# Shaping a minibinder against a helical face of LADA_0F13454g1_1

The surface this binder covers on LADA_0F13454g1_1, a protein from Lachancea, is mostly helical. One stretch of helix presents nonpolar side chains flanked by charged and polar ones, and a second helical stretch lies alongside. The binder is a helical miniprotein of 64 residues.

Target sequence, which may be one domain of the protein: MSFPSFADFKNGNLDLQLQLLELLFERSSSLESITLKNPDFMNHIGSDYASFVEKVRTGLHSLCHRAIRGDPEAKNHLSNIIAAHPKLGQPKQKLSAHSAHEQRNLGNSDSKEILETLNVLNTRYEARYPGLRFVVFVNGRPRPEIIQVLQQRIESGNSWSEEARVACNEMCDIALDRIHKTQIPPSTHKL

Starting binder sequence: SPSLLLRIMMRFTERELRAVLEAYGLSPRAIARFMRAHRGANRRRRRRRRLERFLRRFIRRILQ

Predicted starting complex, target first:
């Protein structure tokens, strides 16, 4: 499904809006509740998809701030939103179409050692940060670099809420990349 | 030099190592042996050889 104009998205019915939210982010009832089903949020989403994603980022950071203060509802929302993402290196039959596309460039050339290393590290991450999922905007980087990022995130010394905030930023960067790849015509890159 | 996965797993806490061994389906008895080796390695650097031996065996198995 391609992205309609932002005006069509903004003025569309809820079913259309939910489908488009799922194209930008993984499906989560928590994300829907703080965005599309929140009138105050929807009244301030700006005039383009990038502004919408930045408004989502602000809402996610607000949840992180509430979680720092010990709000269990905010922690639960963050867990539901972040853990909706697939594990890096997950077999293709378990991935959404968008997640499978984003992981496609990692290729079938990954060694068994790399795949098992990712599996082991994903498990370590979730033991360190219960209820979270490692989310990273891969941006074409090779598996050994992503393995280093994952190790650094596990060993960061971050609190649960600080790691949740990092994951939220990665989610939004992925969403912005999805927008960019579907909306910028090649002719606008003349230099 | 040690494989990448061995170097990574030698850095795990007891909780992290247990979680991985459970995810790979090791028996409670096998996990207990790893936990004893892990605690020994934490107390004395020279006792790390036993943990390393267990991890090398585990890694060989999962990479088959």
């Amino acid at each position: 499904m391609s992205f309609p104009s932002f005006a069509d998205f903004k003025n569309g019915n809820l079913d259309l809006q939910l489908q488009l939210l799922e194209l930008l982010f993984e499906r989560s009832s928590s994300l829907e509740s703080i965005t599309l089903k929140n009138p105050d949020f929807m009244n301030h989403i700006g005039s383009d998809y990038a502004s919408f994603v930045e408004k989502v980022r602000t809402g996610l950071h607000s949840l992180c701030h509430r979680a720092i203060r010990g709000d269990p509802e905010a922690k639960n929302h963050l867990s539901n939103i972040i853990a909706a993402h697939p594990k890096l290196g997950q077999p293709k039959q378990k991935l959404s179409a968008h997640s499978a596309h984003e992981q496609r460039n990692l290729g079938n050339s990954d060694s068994k050692e790399i795949l098992e290393t990712l599996n082991v590290l994903n498990t370590r991450y979730e033991a360190r940060y219960p209820g979270l999922r490692f989310v990273v905007f891969v941006n074409g980087r090779p598996r050994p670099e992503i393995i280093q990022v994952l190790q650094q995130r596990i060993e960061s010394g971050n609190s649960w809420s600080e790691e949740a905030r990092v994951a939220c930023n990665e989610m939004c960067d992925i969403a912005l990349d999805r927008i960019h790849k579907t909306q910028i015509p090649p002719s606008t890159h003349k230099l | 030099s040690p494989s990448l996965l061995l170097r990574i797993m030698m850095r795990f806490t007891e909780r992290e190592l247990r979680a991985v061994l459970e995810a790979y389906g090791l028996s409670p008895r096998a996990i207990a042996r790893f936990m004893r080796a892990h605690r020994g390695a934490n107390r004395r650097r020279r006792r790390r050889r036993r943990l390393e031996r267990f991890l090398r065996r585990f890694i060989r198995r999962i990479l088959q």

On the target, the main stretch runs from K112 to R128, with V120 and L121 near its middle, and the second contributes I147, Q151, I154 and E155. Each mutant below carries one substitution in the binder and is compared with the best design so far. All structures and effects described here are model predictions, and none has been checked by experiment.

## Around the target's V120 and R124

The first mutant is Y24F, in the binder's second helix. Y24 hydrogen bonds to the target's E116 and N119 and packs against E116 and V120. With Y24F, the predicted affinity of the binder for the target falls. The phenylalanine lies against N119 and V120, but the hydrogen bonds are gone. Since the two side chains differ only by a hydroxyl, that group probably earns its place by pairing with the polar residues beside V120.

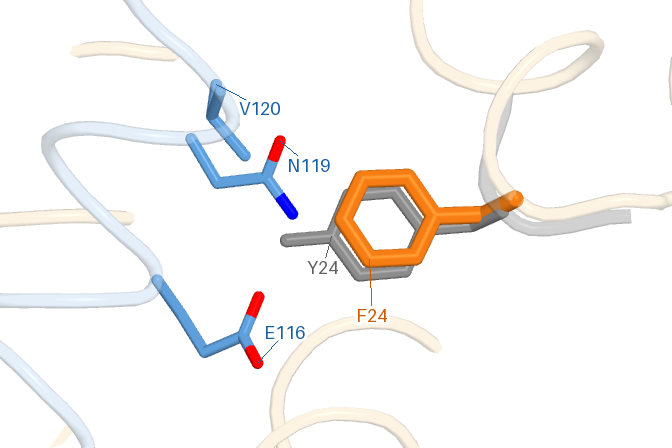
Y24F beside the target's E116, N119 and V120, with the old side chain in gray, the new one in orange and target residues in blue. Throughout, dashed lines are the polar contacts of just the one model drawn; the text counts only contacts that most of the models share.

R11K changes an arginine in the first helix that forms a salt bridge with the target's E155. With R11K, predicted binding comes out about equal to that of the best design so far. The lysine only grazes the target's R124 and E155, which suggests that the salt bridge contributes little. The arginine stays.

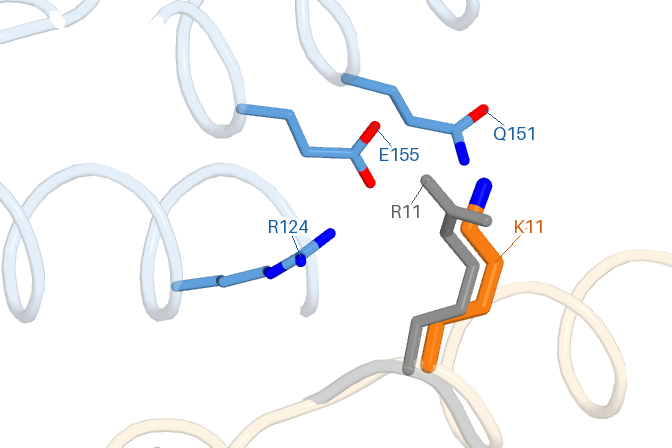
R11K with the target's R124, Q151 and E155.

F12Y sits in the loop between the binder's first two helices, where F12 rests on the target's V120 and R124. The computed binding verdict on F12Y is that it is much worsened. The mutant has no reliable modelled pose, so its contacts cannot be read. One possibility is that the ring is already a close fit, leaving neither room nor a partner for an added hydroxyl.

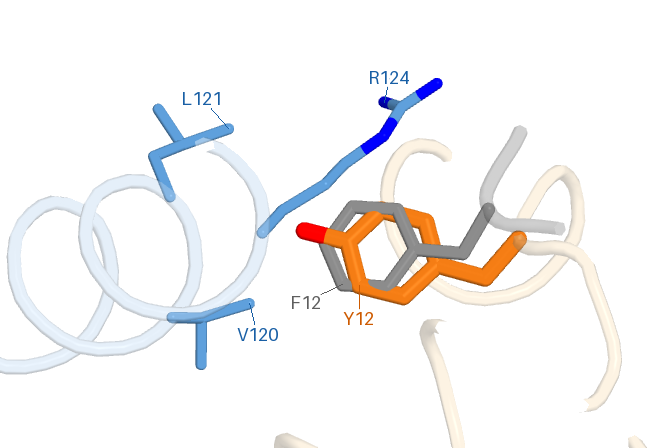
F12Y with the target's V120, L121 and R124.

V20D replaces a valine in the second helix that packs against the target's V120 and T123. So, the V20D mutant versus the best design so far: the mutant is predicted to bind far more weakly. Here too, the model cannot place the binder with confidence. A carboxylate gives up favorable contact with water when it is buried, and the nonpolar V120 probably offers nothing in return.

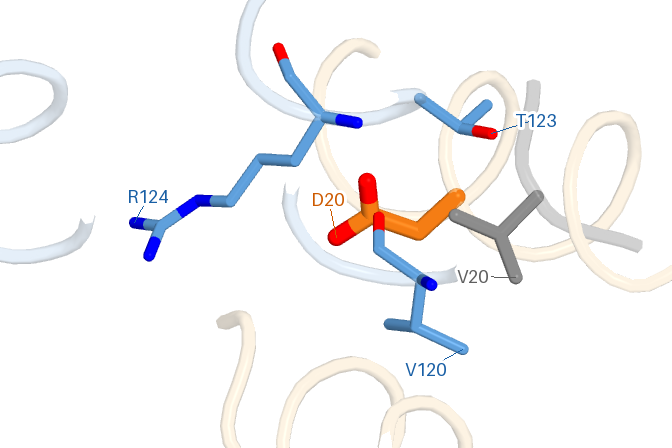
V20D, with the mutant laid onto the earlier design's pose, beside the target's V120, T123 and R124.

## The charged borders of the site

L4I lies near the start of the first helix, where the binder's leucine only brushes the target's E113. With L4I, the modelled affinity stays about where it was. The isoleucine packs against E113, and its backbone hydrogen bonds to that residue. These added contacts bring no clear gain, so L4 is retained.

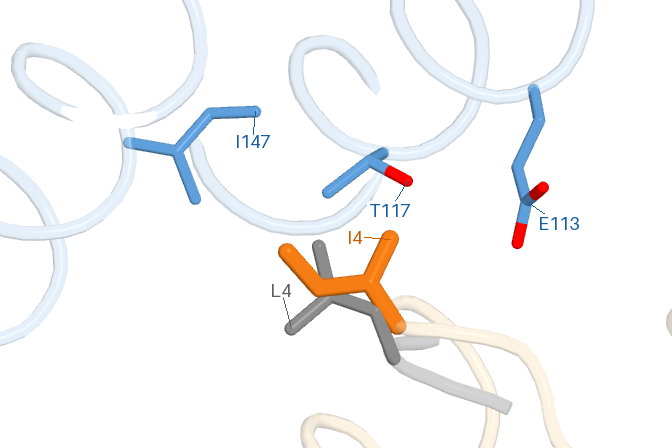
L4I with the target's E113, T117 and I147.

At the other end of the binder, L63Q alters a leucine in the fourth helix that lies against the target's K112, E113 and E116. With L63Q, binding is predicted to come out far weaker than for the best design so far. The glutamine still packs on E116 and makes a backbone hydrogen bond to K112, but no longer packs on K112 or E113. Elsewhere, the binder's L5 gains contact with E116 and its V20 with R124, while Y24 loses its packing on E116.

Charged residues have nonpolar carbon stems beneath their tips. Leucine probably fits against these stems in a way that glutamine does not.

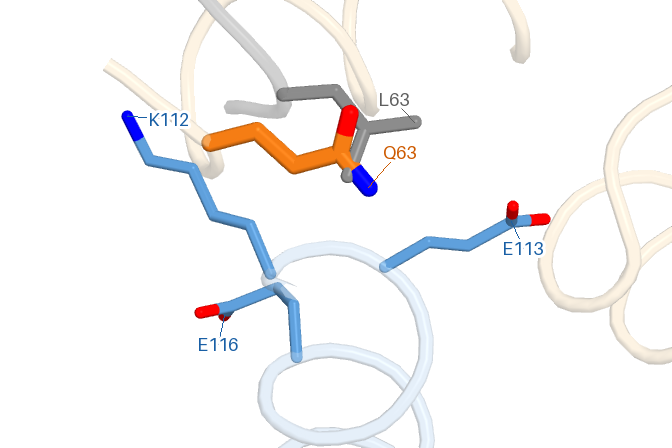
L63Q with the target's K112, E113 and E116.

E16N changes a glutamate in the second helix that both packs against the target's R124 and forms a salt bridge with it. The predicted verdict for E16N is that binding is worsened. The shorter, neutral asparagine still touches R124 but cannot pair with its charge. The binder's L5 gains a backbone hydrogen bond to E113, and Y24 again loses its packing on E116. The missing salt bridge is the likeliest cause, suggesting that this charge pair matters more than the one at E155.

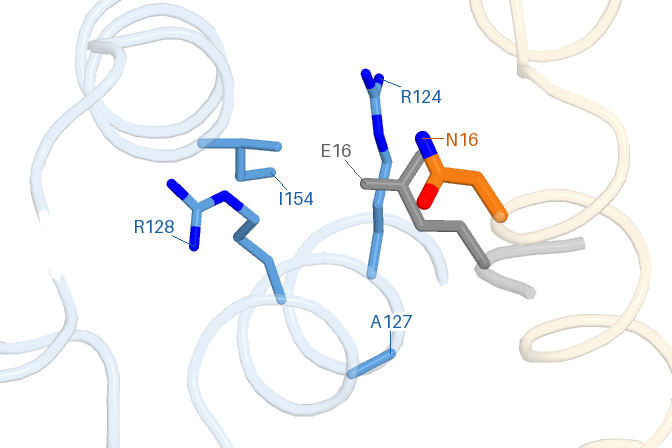
E16N with the target's R124, A127, R128 and I154.

## The strip along the target's T117, V120 and L121

I8V shortens a side chain in the first helix by one carbon. I8 packs against the target's L121 and Q151. So, the I8V mutant versus the best design so far: the mutant is expected to bind more tightly. The valine keeps L121 and trades Q151 for T117. Nearby, the binder's L5 gains packing on E116 and a backbone hydrogen bond to E113, and R11 gains a backbone hydrogen bond to R124.

The smaller side chain may let the whole helix settle more closely against the target. I8V is carried forward, and this mutant becomes the best design so far.

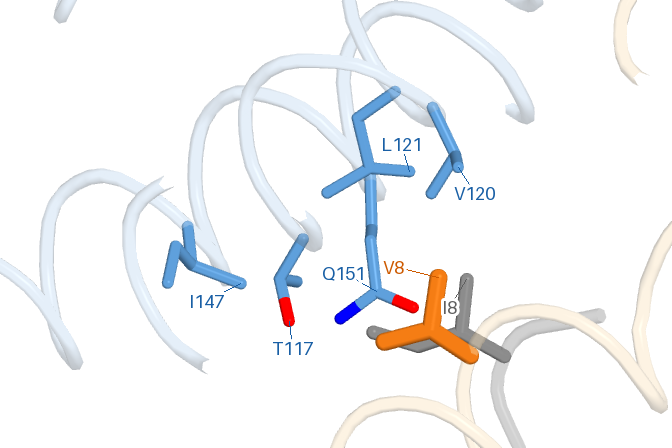
I8V with the target's T117, V120, L121, I147 and Q151.

V20F returns to the binder valine that rests on the target's V120 and T123. With V20F, the predicted affinity falls sharply. The ring touches V120 but not T123, and other contacts shift. The binder's M9 comes off V120, F12 comes off L121, and R11 loses its backbone hydrogen bond to R124. New contacts from L4 to I147 and from the L63 backbone to K112 do not compensate.

The bulky ring probably pushes the binder out of position. Taken with V20D, this suggests that the site needs a side chain that is both small and nonpolar.

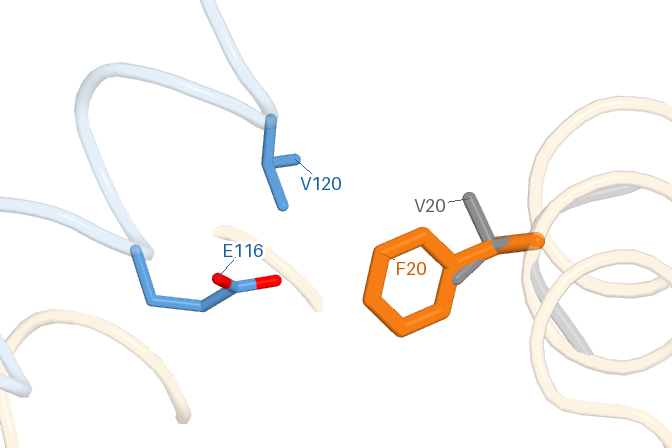
V20F, with the old binder laid onto the new pose, beside the target's E116 and V120.

L5N changes a leucine in the first helix that now packs against the target's E113, E116, T117 and V120 and makes a backbone hydrogen bond to E113. With L5N, computed binding comes out far weaker than for the best design so far. No dependable pose emerges. Asparagine is similar to leucine in outline but polar, so it is probably a poor cover for V120 and the carbon portions of the neighboring side chains.

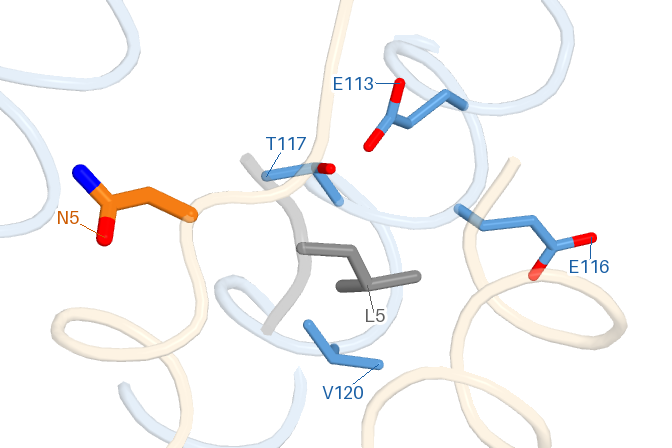
L5N, with the mutant laid onto the earlier design's pose, beside the target's E113, E116, T117 and V120.

L5H puts an imidazole ring in place of the same leucine, over the same target residues. The modelled binding verdict on L5H is that it is greatly worsened. Again, the binder's placement is too uncertain to interpret. Histidine and asparagine differ in size and shape, yet both are polar, so position 5 appears to depend on leucine's hydrophobic packing.

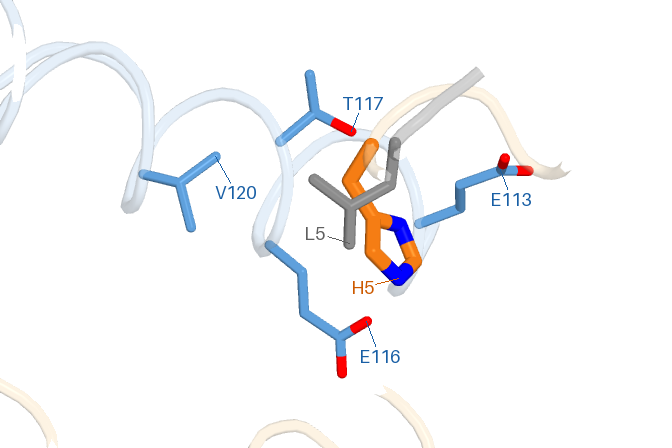
L5H with the target's E113, E116, T117 and V120.

## The periphery and the binder's first connecting loop

Q64A trims the binder's last residue, which meets the target through a backbone hydrogen bond to K112. So, the Q64A mutant versus the best design so far: they are predicted to bind about equally. Alanine makes the same bond, as expected for a contact that does not use the glutamine side chain. Q64 is kept.

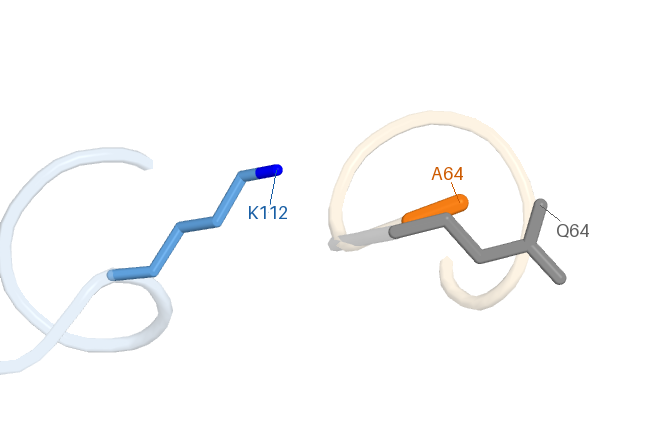
Q64A with the target's K112.

E22R reverses a charge in the second helix, at a residue with no consistent target contact. With E22R, the predicted affinity is essentially unchanged. The arginine finds no lasting partner on the target either, so the charge is probably too far from the interface to matter. The glutamate remains.

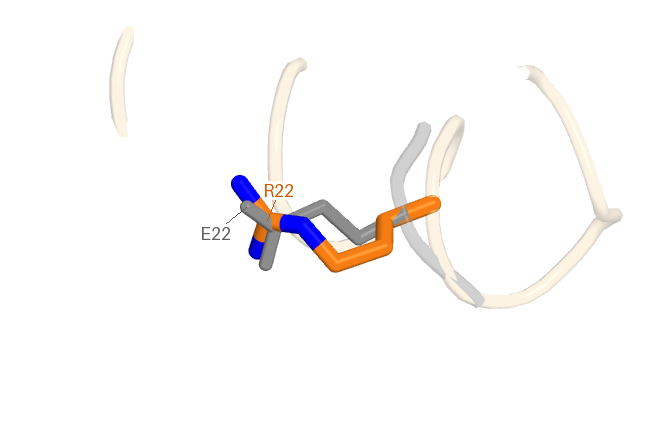
E22R, with no target residue close enough to be drawn.

F12A removes the ring from the loop residue that, in the best design so far, packs against the target's V120, L121 and R124. With F12A, predicted binding comes out stronger. The alanine touches only R124. The binder's V8 gains a backbone hydrogen bond to R124, while R11 loses its own.

The contacts alone do not explain the gain. Together with F12Y, it hints that this spot is crowded, so that added bulk is costly and removing the ring eases the fit. F12A joins I8V in the new best design so far.

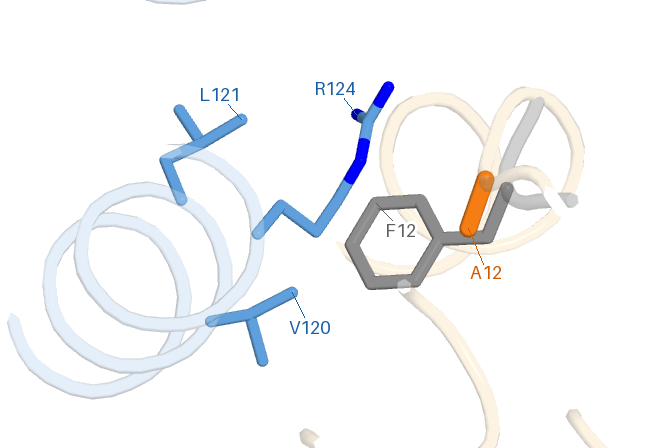
F12A with the target's V120, L121 and R124.

L63Y revisits the binder leucine lying against the target's K112, E113 and E116. The predicted verdict for L63Y is that binding is much worsened. The tyrosine keeps contact with K112 and E113 but loses E116, while the binder's L4 gains packing on E113. Neither glutamine nor tyrosine reproduces leucine's full set of packing contacts, which suggests that its compact, branched, nonpolar shape is what suits this patch.

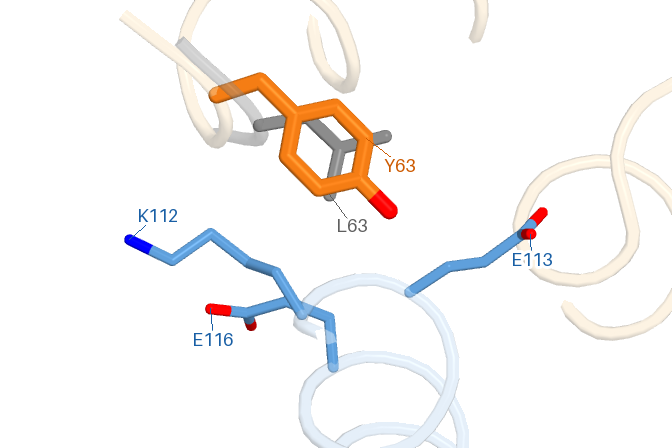
L63Y with the target's K112, E113 and E116.

R11N replaces the binder arginine that now packs on the target's Q151 as well as forming the salt bridge with E155. So, the R11N mutant versus the best design so far: they are expected to bind about the same. The asparagine gives up both contacts and makes a backbone hydrogen bond to R124. The binder's V8 gains packing on V120, while L4 and L5 lose their backbone hydrogen bonds to E113 and Y24 loses its bond to N119. As with R11K, the salt bridge appears dispensable, but the substitution offers no advantage and is not kept.

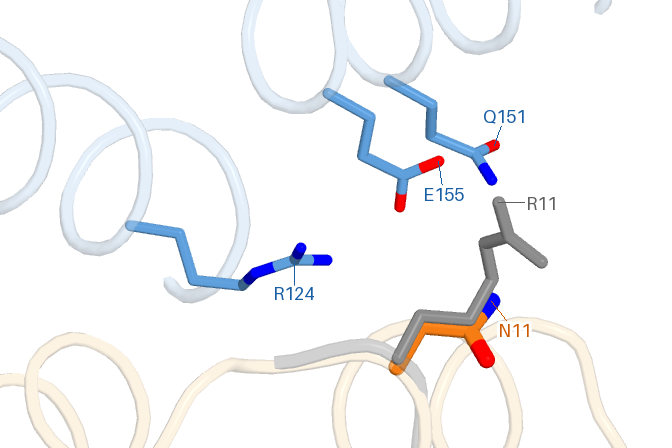
R11N with the target's R124, Q151 and E155.

## The interface as a whole

The best design overall carries I8V/F12A. It is predicted to bind far more strongly than the starting design, and its interface is modelled with confidence.

Final binder sequence: SPSLLLRVMMRATERELRAVLEAYGLSPRAIARFMRAHRGANRRRRRRRRLERFLRRFIRRILQ

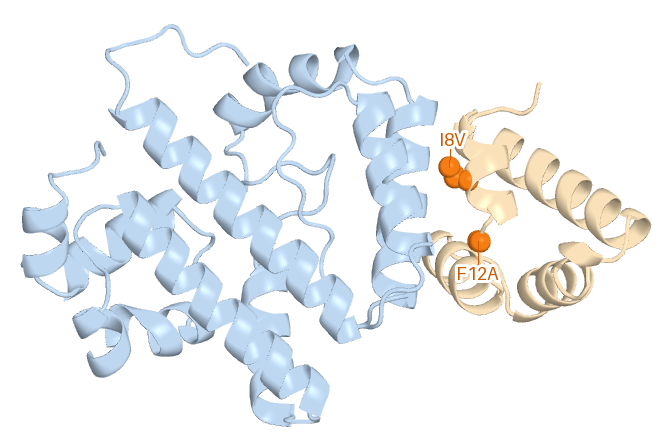
The whole final complex, with the target in pale blue, the binder in pale orange and the side chains that differ from the start as orange spheres.

The predictions favor a binder that covers the target's V120 and its neighbors with closely fitting aliphatic side chains. Leucine at binder position 5 spans E113 to V120, valine at 20 fits against V120 and T123, and leucine at 63 lies on K112, E113 and E116. At 8 and 12, smaller residues do better than the originals: valine against T117 and L121, and alanine against R124. The binder's M9 also covers V120, though no mutant probes its role.

Among the polar contacts, the predictions favor tyrosine at 24, whose hydroxyl reaches E116 and N119, and glutamate at 16 to pair with R124. The untested S3 and R15 add hydrogen bonds to the target's E113 and the backbone of A127. Binder positions 4, 11, 22 and 64 tolerate the substitutions tried.

The changes that the predictions disfavor are polar or charged side chains at 5, 20 and 63, aromatic bulk at 12, 20 and 63, and loss of the hydroxyl at 24 or the negative charge at 16.